The target is cold shock protein CspA from Pseudomonadota.

Target sequence: METGTVKFFNAQKGFGFITPDAGGKDLFVHISQVRGGAPLQDNQRVQYQSQQGKKGPEAANVSPV

Starting nanobody binder, numbered sequentially along its chain: EVQLVESGGGLVQPGGSLTLSCAASGFTSGYVVDAWYRQAPGKKRELVAGITSRGYIYYMDSVKGRFTISRDNAKNSVYLQMNSLRAEDTAVYYCARDNIPWSNYDDIYESWGQGTLVTVSS

Predicted structure:
């Protein structure tokens, strides 16, 4: 389980990006991967699992910490 | 690059219906957000409805139940079915596409169509 901070989240478009605590590139997160179905908030602390997306890793199973 | 062409606008009476079409051409990848915006004279442009490559759909409150957005992936096209039209729906309607790469948010880019006029008048 990895941790990071939401860089931004656009609820109307259903996506956002997470800045990993461990460094590296920001991770795409789709609203369908957010536990509870609620939009994330900018600067929110989260835990997640990295998964392989089409152009790189995505965040999955995202929840607040 | 992506090019977007809207069609289907016109003059319609209150209570009538129109279908707007947005044909996209060019290469896209990543998470795609297609949307219809509108801008009435003297007002700021507002998001009307959106549909994404993963099936997430959004409507502004004033059009819920009257407008339906859909996508035909085979034709690379997005549609807005507008029913029960009202005078306040009069605006230029724009199709837009955001391309959001999975790991490089700085590479998000946005393409716009030229707009199609919808006039609702008795």

All structures and outcomes here come from computational predictions of the binding interface, not from measurements.

Q: In the binder's CDR3, Pro101 only grazes the target's Phe17 and Phe28. What does aspartate in place of Pro101 do?

A: The mutation is computed to be favorable, and this becomes the working design. Asp101 makes no lasting contact, but the pose shifts: binder Tyr31 leaves the target's Phe15 and His30 for Lys55 and Glu58, hydrogen bonding to the latter. The benefit is probably indirect, perhaps from freeing the loop of proline's constraint.

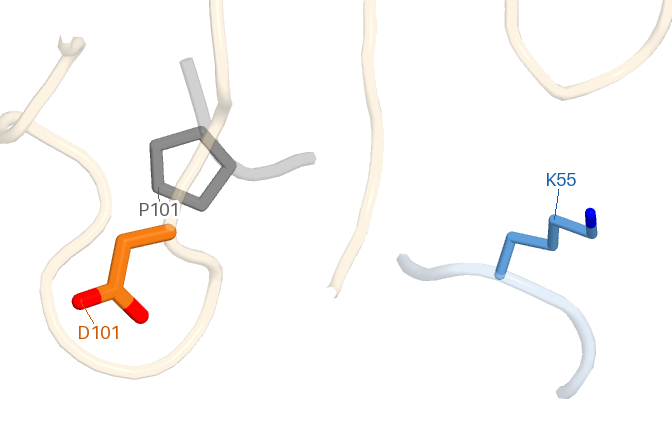
Aspartate in place of Pro101, with the old side chain gray, the new one orange and the target's Lys55 blue. Dashes in these pictures mark polar contacts in a single prediction; the discussion ignores those that don't recur across predictions.

Q: Binder Tyr105 hydrogen bonds to the target's Lys7 and rests against Lys7, Phe17 and Asp26. How does proline in place of Tyr105 fare?

A: It is computed to be strongly favorable and is carried forward. Pro105 touches only Phe17, while the backbone of binder Ser29 gains a hydrogen bond to target Lys55, and binder Tyr37 meets target Lys13. Proline may hold CDR3 in a shape that seats the whole binder better.

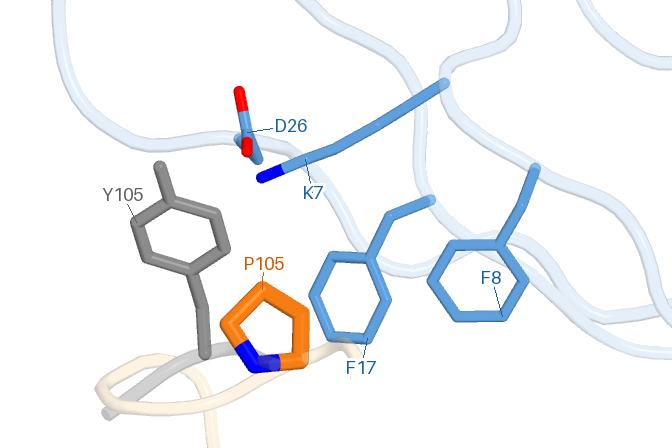
Proline in place of Tyr105, with target Lys7, Phe8, Phe17 and Asp26.

Q: Tyr31, in the binder's CDR1, lies against the target's Phe28, Lys55 and Glu58 and hydrogen bonds to Glu58. What follows from valine in place of Tyr31?

A: This design is computed to be strongly unfavorable, so Tyr31 stays. Valine reaches only Phe28, and binder Ser29 loses its hydrogen bond. New CDR3 contacts with target Lys7 and Phe8 apparently cannot make up for tyrosine's reach and hydroxyl.

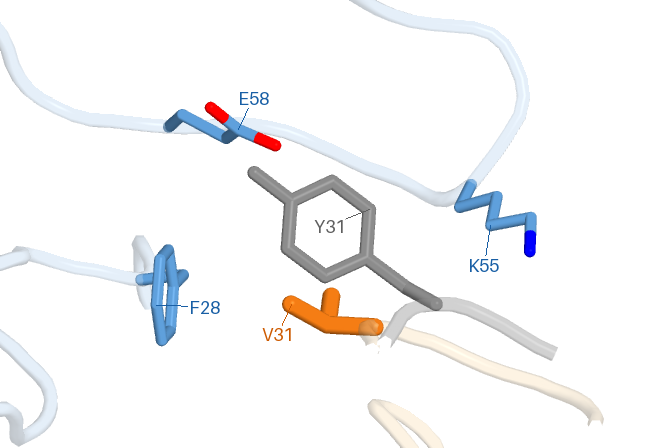
Valine in place of Tyr31, with target Phe28, Lys55 and Glu58.

Q: Asp98, in CDR3, forms a salt bridge with the target's Lys13 and also touches Phe15. What about leucine in place of Asp98?

A: Leucine is computed to be highly unfavorable and is dropped. It keeps the Phe15 contact but cannot pair with the lysine's positive charge, a likely source of the loss. Binder Val33 also slips from target Phe15 and Phe28 to His30.

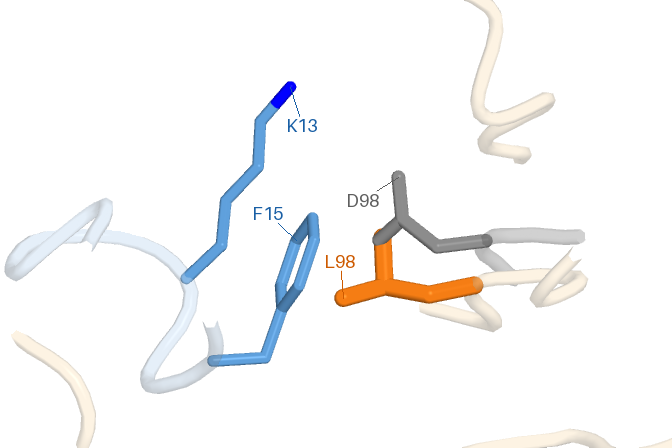
Leucine in place of Asp98, with target Lys13 and Phe15.

Q: Binder Gly30 brushes target Lys55, Tyr56 in CDR2 touches target Gln33 and hydrogen bonds to Gln51, and binder Ile108 rests on target Phe15. What happens with leucine in place of Gly30, asparagine in place of Tyr56 and proline in place of Ile108?

A: Together they are computed to be strongly unfavorable, and the working design stands. The binder cannot be placed reliably, so no single mutation can be blamed.

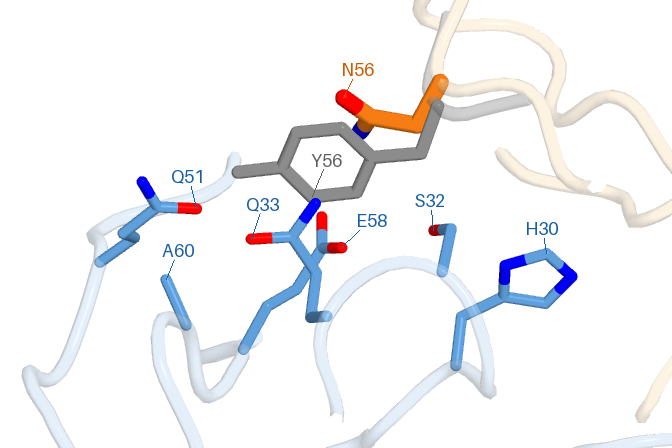
Asparagine in place of Tyr56, laid onto the earlier pose, with target residues including Gln33 and Gln51.

Q: Ile100, in CDR3, nestles among the target's Phe15, Phe17 and Phe28. How does methionine in place of Ile100 compare?

A: The exchange is computed to be strongly unfavorable, and isoleucine remains. No dependable pose emerges. Both residues are hydrophobic, so this aromatic patch may need isoleucine's particular compact shape.

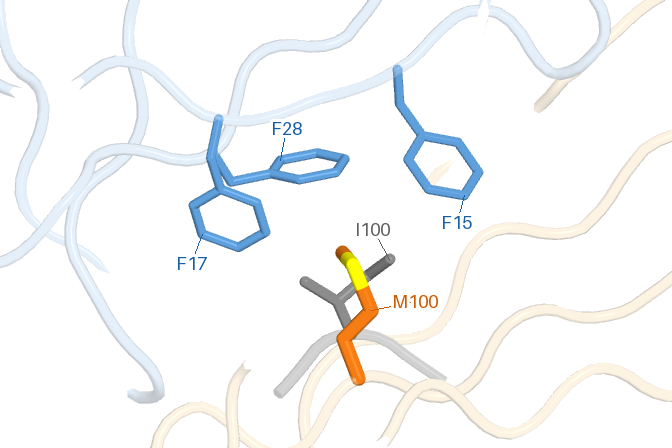
Methionine in place of Ile100, laid onto the earlier pose, with target Phe15, Phe17 and Phe28.

Q: What is the effect of serine in place of Tyr56, the binder residue that contacts target Gln33 and Gln51?

A: It is computed to be about neutral and is not adopted. Ser56 hydrogen bonds to target Ser32 and Gln33, while binder Val33 and Arg54 pick up target His30 and Gln51, respectively. This polar edge seems not to require an aromatic ring.

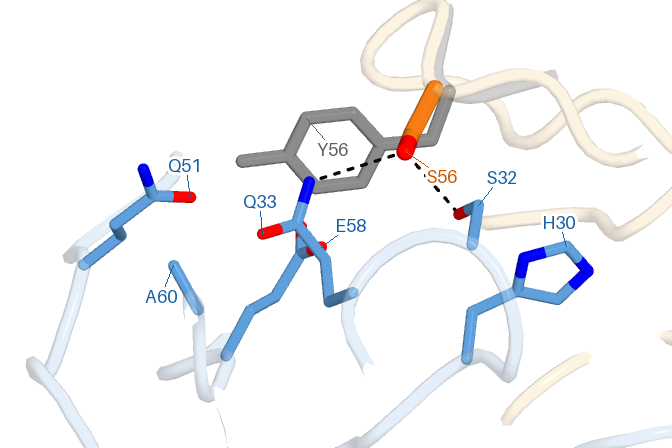
Serine in place of Tyr56, with target residues including Ser32, Gln33 and Gln51.

Q: Binder Gly30 and Gly50 only skim target Lys55 and His30, respectively, while binder Tyr56 meets target Gln33 and Gln51. What comes of tyrosine in place of Gly30, aspartate in place of Gly50 and asparagine in place of Tyr56?

A: The combination is computed to be favorable, and all three enter the working design. Asp50, in CDR2, presses against His30 and hydrogen bonds to it, whereas Tyr30 has no stable contact and Asn56 only faint ones. Binder Leu47 replaces Tyr37 against target Lys13, and binder Thr52 and Arg54 gain target Phe28 and Gln51, respectively. The bond to His30 plausibly helps, though its share is not isolated.

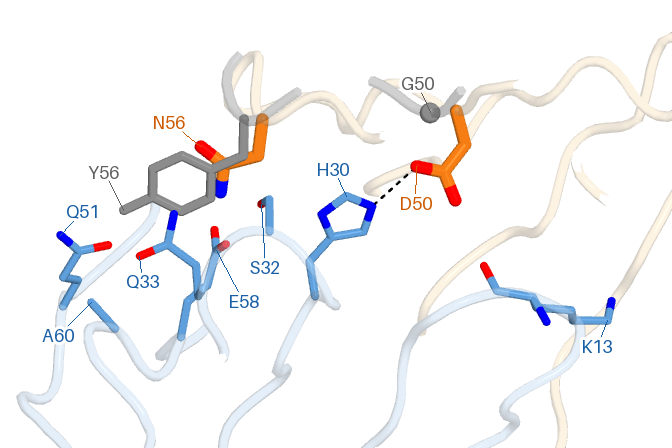
Asparagine in place of Tyr56 and aspartate in place of Gly50, with target residues including His30, Gln33 and Gln51.

Q: Binder Thr52 touches target Phe28 and His30, while binder Asp106 and Ile108 touch target Phe8 and Phe15, respectively. What about glutamine in place of Thr52, methionine in place of Asp106 and leucine in place of Ile108?

A: Computed to be strongly unfavorable, this design is set aside. Its pose is uncertain. The new shapes may fit poorly against the target's rings, but their effects cannot be separated.

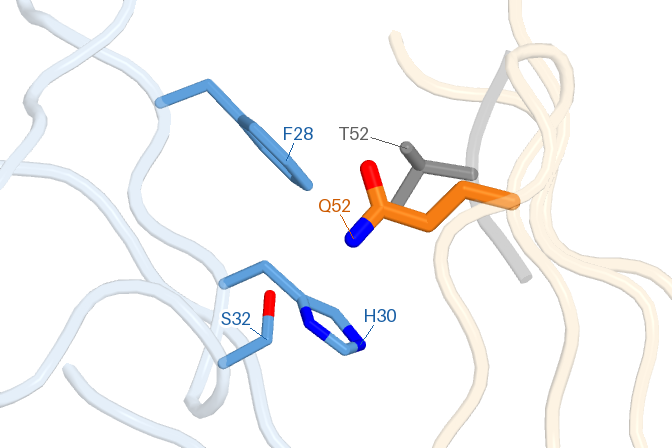
Glutamine in place of Thr52, with target Phe28, His30 and Ser32.

Q: Binder Tyr31 spans target Phe28, Lys55 and Glu58, Thr52 meets target Phe28 and His30, and Asp106 meets target Phe8. How do glutamine in place of Tyr31, serine in place of Thr52 and tyrosine in place of Asp106 fare?

A: They are computed to be highly unfavorable, and none is kept. There is no trustworthy structure to inspect. Losing Tyr31 is a reasonable suspect given the valine result, although the other mutations may contribute.

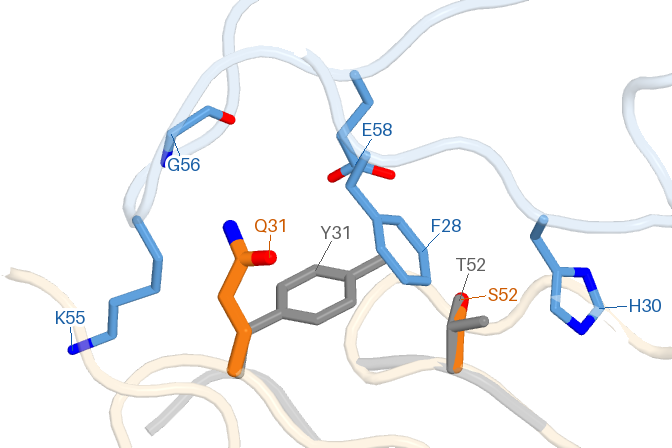
Glutamine in place of Tyr31 and serine in place of Thr52, laid onto the earlier pose, with target residues including Phe28, His30 and Glu58.

Q: Binder Asp98 pairs with target Lys13 beside Phe15. What does glutamate in place of Asp98 do?

A: Glutamate is computed to be strongly unfavorable, so aspartate stays. The complex cannot be modelled with confidence. Because glutamate keeps the charge and adds just one carbon, the position seems to depend on length as well as charge.

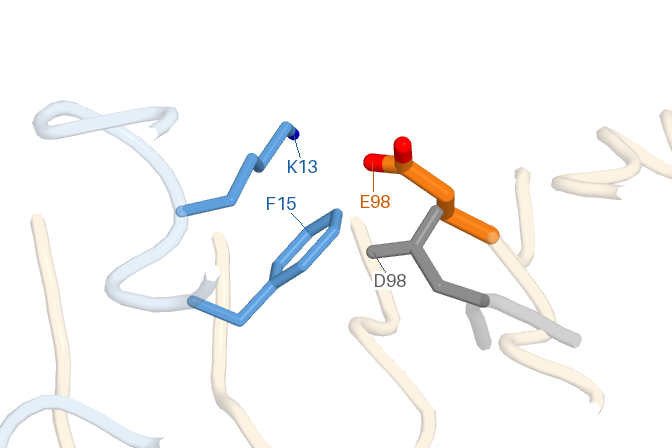
Glutamate in place of Asp98, with target Lys13 and Phe15.

Q: Arg54, in CDR2, forms a salt bridge with target Glu58, as binder Asp98 does with target Lys13. Trp102, in CDR3, lies against target Phe17, Phe28 and Lys55 through Pro57. What results from aspartate in place of Arg54, tyrosine in place of Asp98 and leucine in place of Trp102?

A: The set is computed to be strongly unfavorable and is discarded. Binder Asp54 hydrogen bonds to the backbone of target Lys54 but sits near the like charge of Glu58. Tyr98 touches target Lys13 and Phe15 without a salt bridge, and Leu102 retains only the two phenylalanines. Each change could contribute.

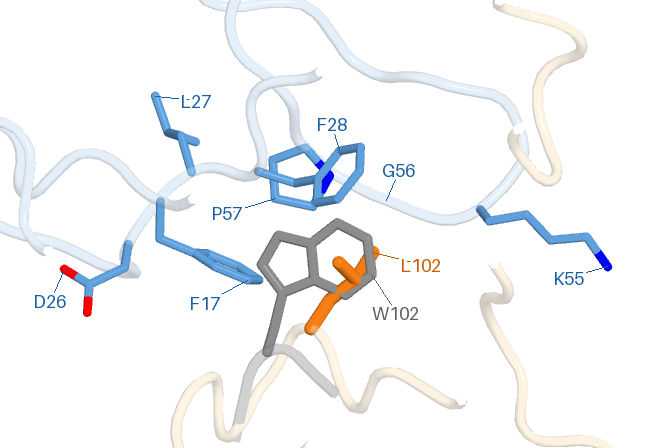
Leucine in place of Trp102, with target residues including Phe17, Asp26, Phe28 and Pro57.

Q: Ser29, in CDR1, hydrogen bonds through its backbone to target Lys55. What about asparagine in place of Ser29?

A: The effect is computed to be essentially neutral, and serine is retained. Asn29 makes the same backbone bond, which probably explains why the side chain matters little.

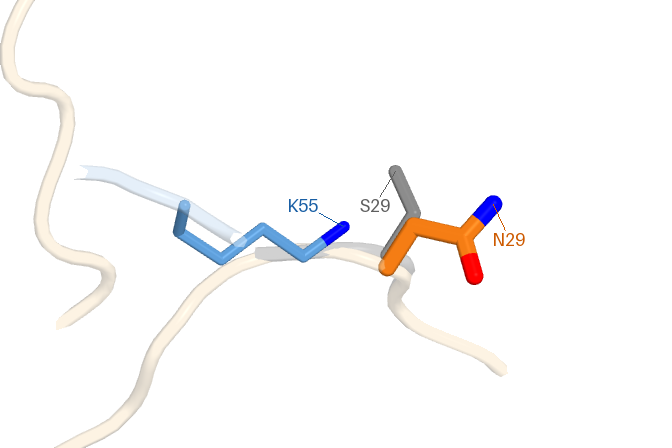
Asparagine in place of Ser29, with target Lys55.

Q: Besides covering target Phe17, Phe28 and Lys55 through Pro57, binder Trp102 hydrogen bonds to the target backbone at Asp26 and Pro57. How does leucine in place of Trp102 fare alone?

A: By itself it is computed to be strongly unfavorable, and tryptophan stays. Leucine still reaches Phe17, Phe28, Lys55 and Gly56, but loses Pro57 and the hydrogen bonds. Binder Ser29, Asp106 and Ile108 also lose contacts, while Tyr30 and Pro105 gain some. The site appears to favor a broad ring with a hydrogen bond donor.

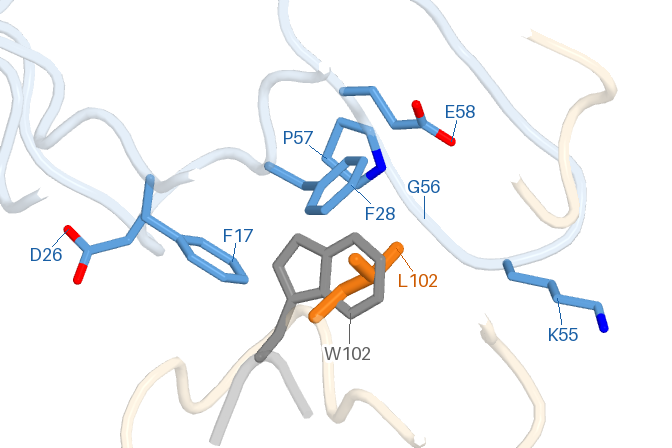
Leucine in place of Trp102, with target residues including Phe28, Lys55, Gly56 and Pro57.

Q: Binder Tyr30 has no settled partner, Ile57 grazes target His30 and Ser32, and Trp102 links the target's aromatic patch to its Lys55 loop. What happens with glycine in place of Tyr30, threonine in place of Ile57 and leucine in place of Trp102?

A: This design is computed to be highly unfavorable and is not taken forward. The Gly30 backbone bonds to Lys55 as binder Ser29 lets go, Thr57 stays peripheral, and Leu102 touches only target Phe17, Phe28 and Gly56. Losing tryptophan probably dominates, since that alone is very costly.

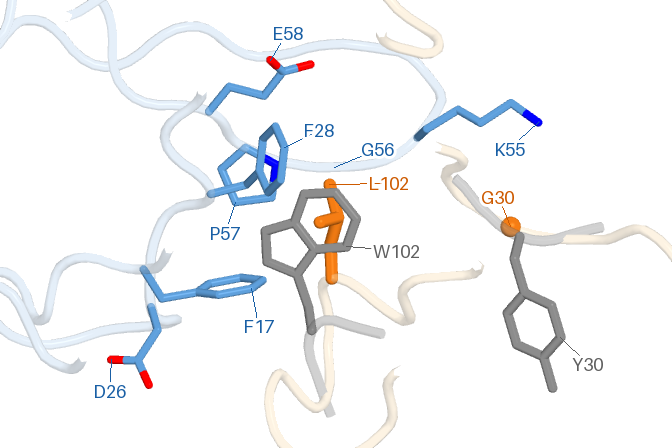
Leucine in place of Trp102 and glycine in place of Tyr30, with target residues including Phe17, Phe28 and Lys55.

Q: Binder Asn56 and Ile57 sit lightly near target His30 and Ser32, while binder Ile100 contacts target Phe15, Phe17 and Phe28. What about serine in place of Asn56, tyrosine in place of Ile57 and leucine in place of Ile100?

A: The trio is computed to be strongly unfavorable, leaving the working design unchanged. No reliable pose is found. The methionine result casts suspicion on position 100, but the bulky Tyr57 could also matter.

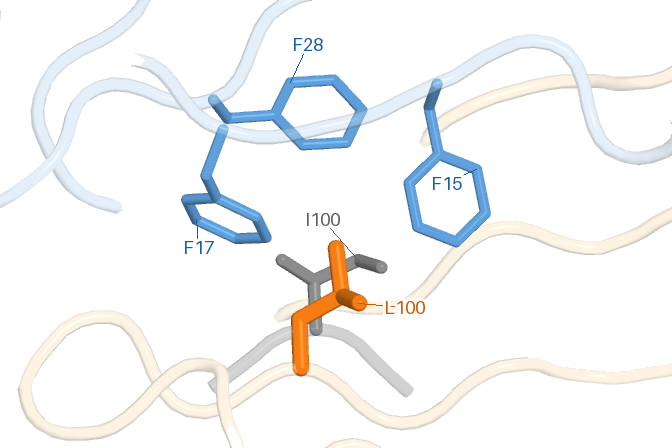
Leucine in place of Ile100, with target Phe15, Phe17 and Phe28.

Q: Binder Arg54 pairs with the target's Glu58, touches Gln51 and hydrogen bonds to the Gln52 backbone. What does leucine in place of Arg54 do?

A: It is computed to be strongly unfavorable, so arginine remains. Leucine merely leans on Glu58, and binder Asp106 loses target Phe8. The missing salt bridge and hydrogen bond likely account for the cost.

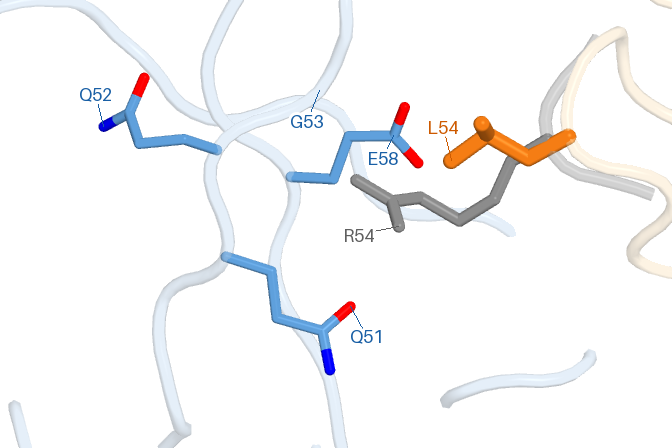
Leucine in place of Arg54, with target Gln51, Gln52, Gly53 and Glu58.

Q: How does the binder respond to glutamine in place of Asp98, which touches target Phe15 and forms the salt bridge to Lys13?

A: Glutamine is computed to be highly unfavorable and is left out. The pose is too uncertain to give contacts, but glutamine is both longer and uncharged, consistent with a need for a short acid.

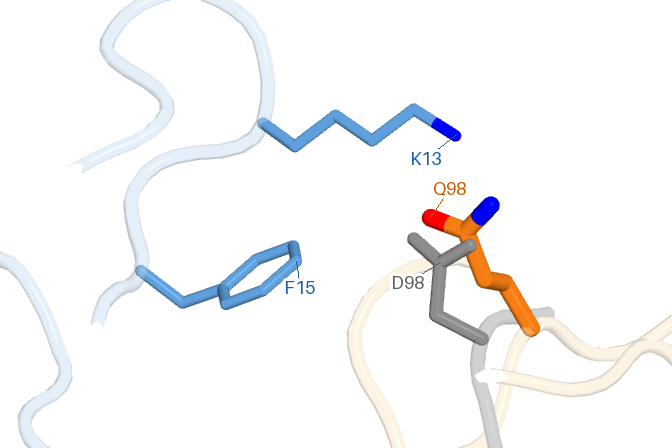
Glutamine in place of Asp98, with target Lys13 and Phe15.

Q: Binder Tyr30 lacks a stable contact, Ile57 skims target His30 and Ser32, and Glu110 in CDR3 forms a salt bridge with target Lys13. What follows from arginine in place of Tyr30, leucine in place of Ile57 and lysine in place of Glu110?

A: These mutations are computed to be strongly unfavorable and are not kept. The binder's placement is unresolved. A positive charge near Lys13 could repel it, though that change is not tested alone.

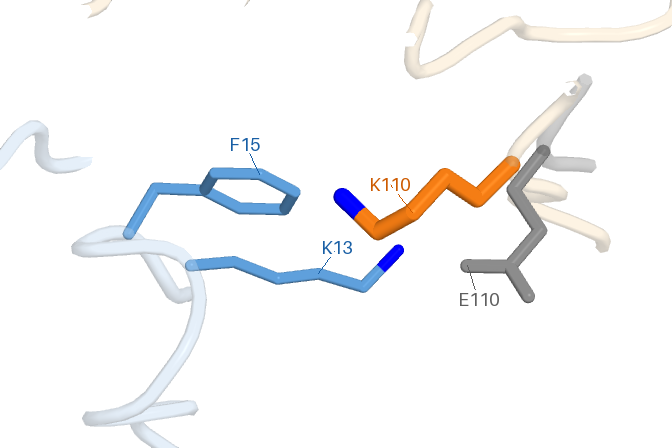
Lysine in place of Glu110, laid onto the earlier pose, with target Lys13 and Phe15.

The best design overall carries Tyr30, Asp50, Asn56, Asp101 and Pro105. It is computed to be far more favorable than the start, and its interface is predicted with confidence.

Its sequence: EVQLVESGGGLVQPGGSLTLSCAASGFTSYYVVDAWYRQAPGKKRELVADITSRGNIYYMDSVKGRFTISRDNAKNSVYLQMNSLRAEDTAVYYCARDNIDWSNPDDIYESWGQGTLVTVSS

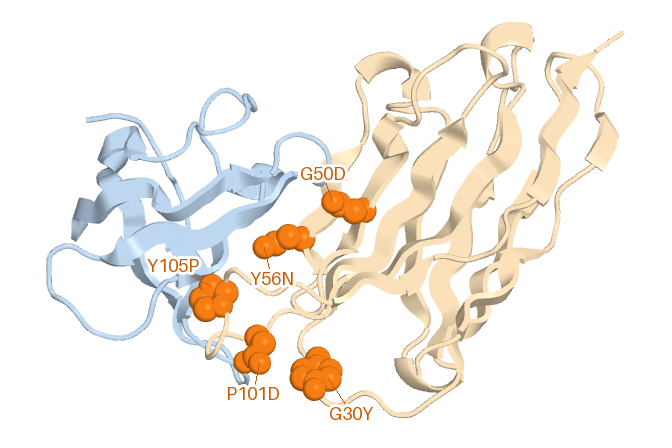
The whole final complex, with the target pale blue, the binder pale orange and side chains that differ from the start as orange spheres.

The predictions favor a binder that covers CspA's Phe15, Phe17 and Phe28 with closely fitting side chains and pairs with the surrounding charges. On the binder, that means isoleucine at 100, tryptophan at 102 for its broad ring and bonds to the target backbone, and tyrosine at 31 to reach from target Phe28 to Glu58. It also means a short acid, Asp98, facing target Lys13, and a long base, Arg54, facing target Glu58.

In CDR3, proline is favored at 105 and aspartate over proline at 101, probably through loop shape. Support for binder Asp50 against target His30, and for binder Glu110 against target Lys13, is less certain because it comes from combined mutations. Binder positions 29 and 56 tolerate small polar residues. The predictions argue against shrinking Tyr31 or Trp102, removing the charges at 54 or 98, and even conservative exchanges at 98 and 100.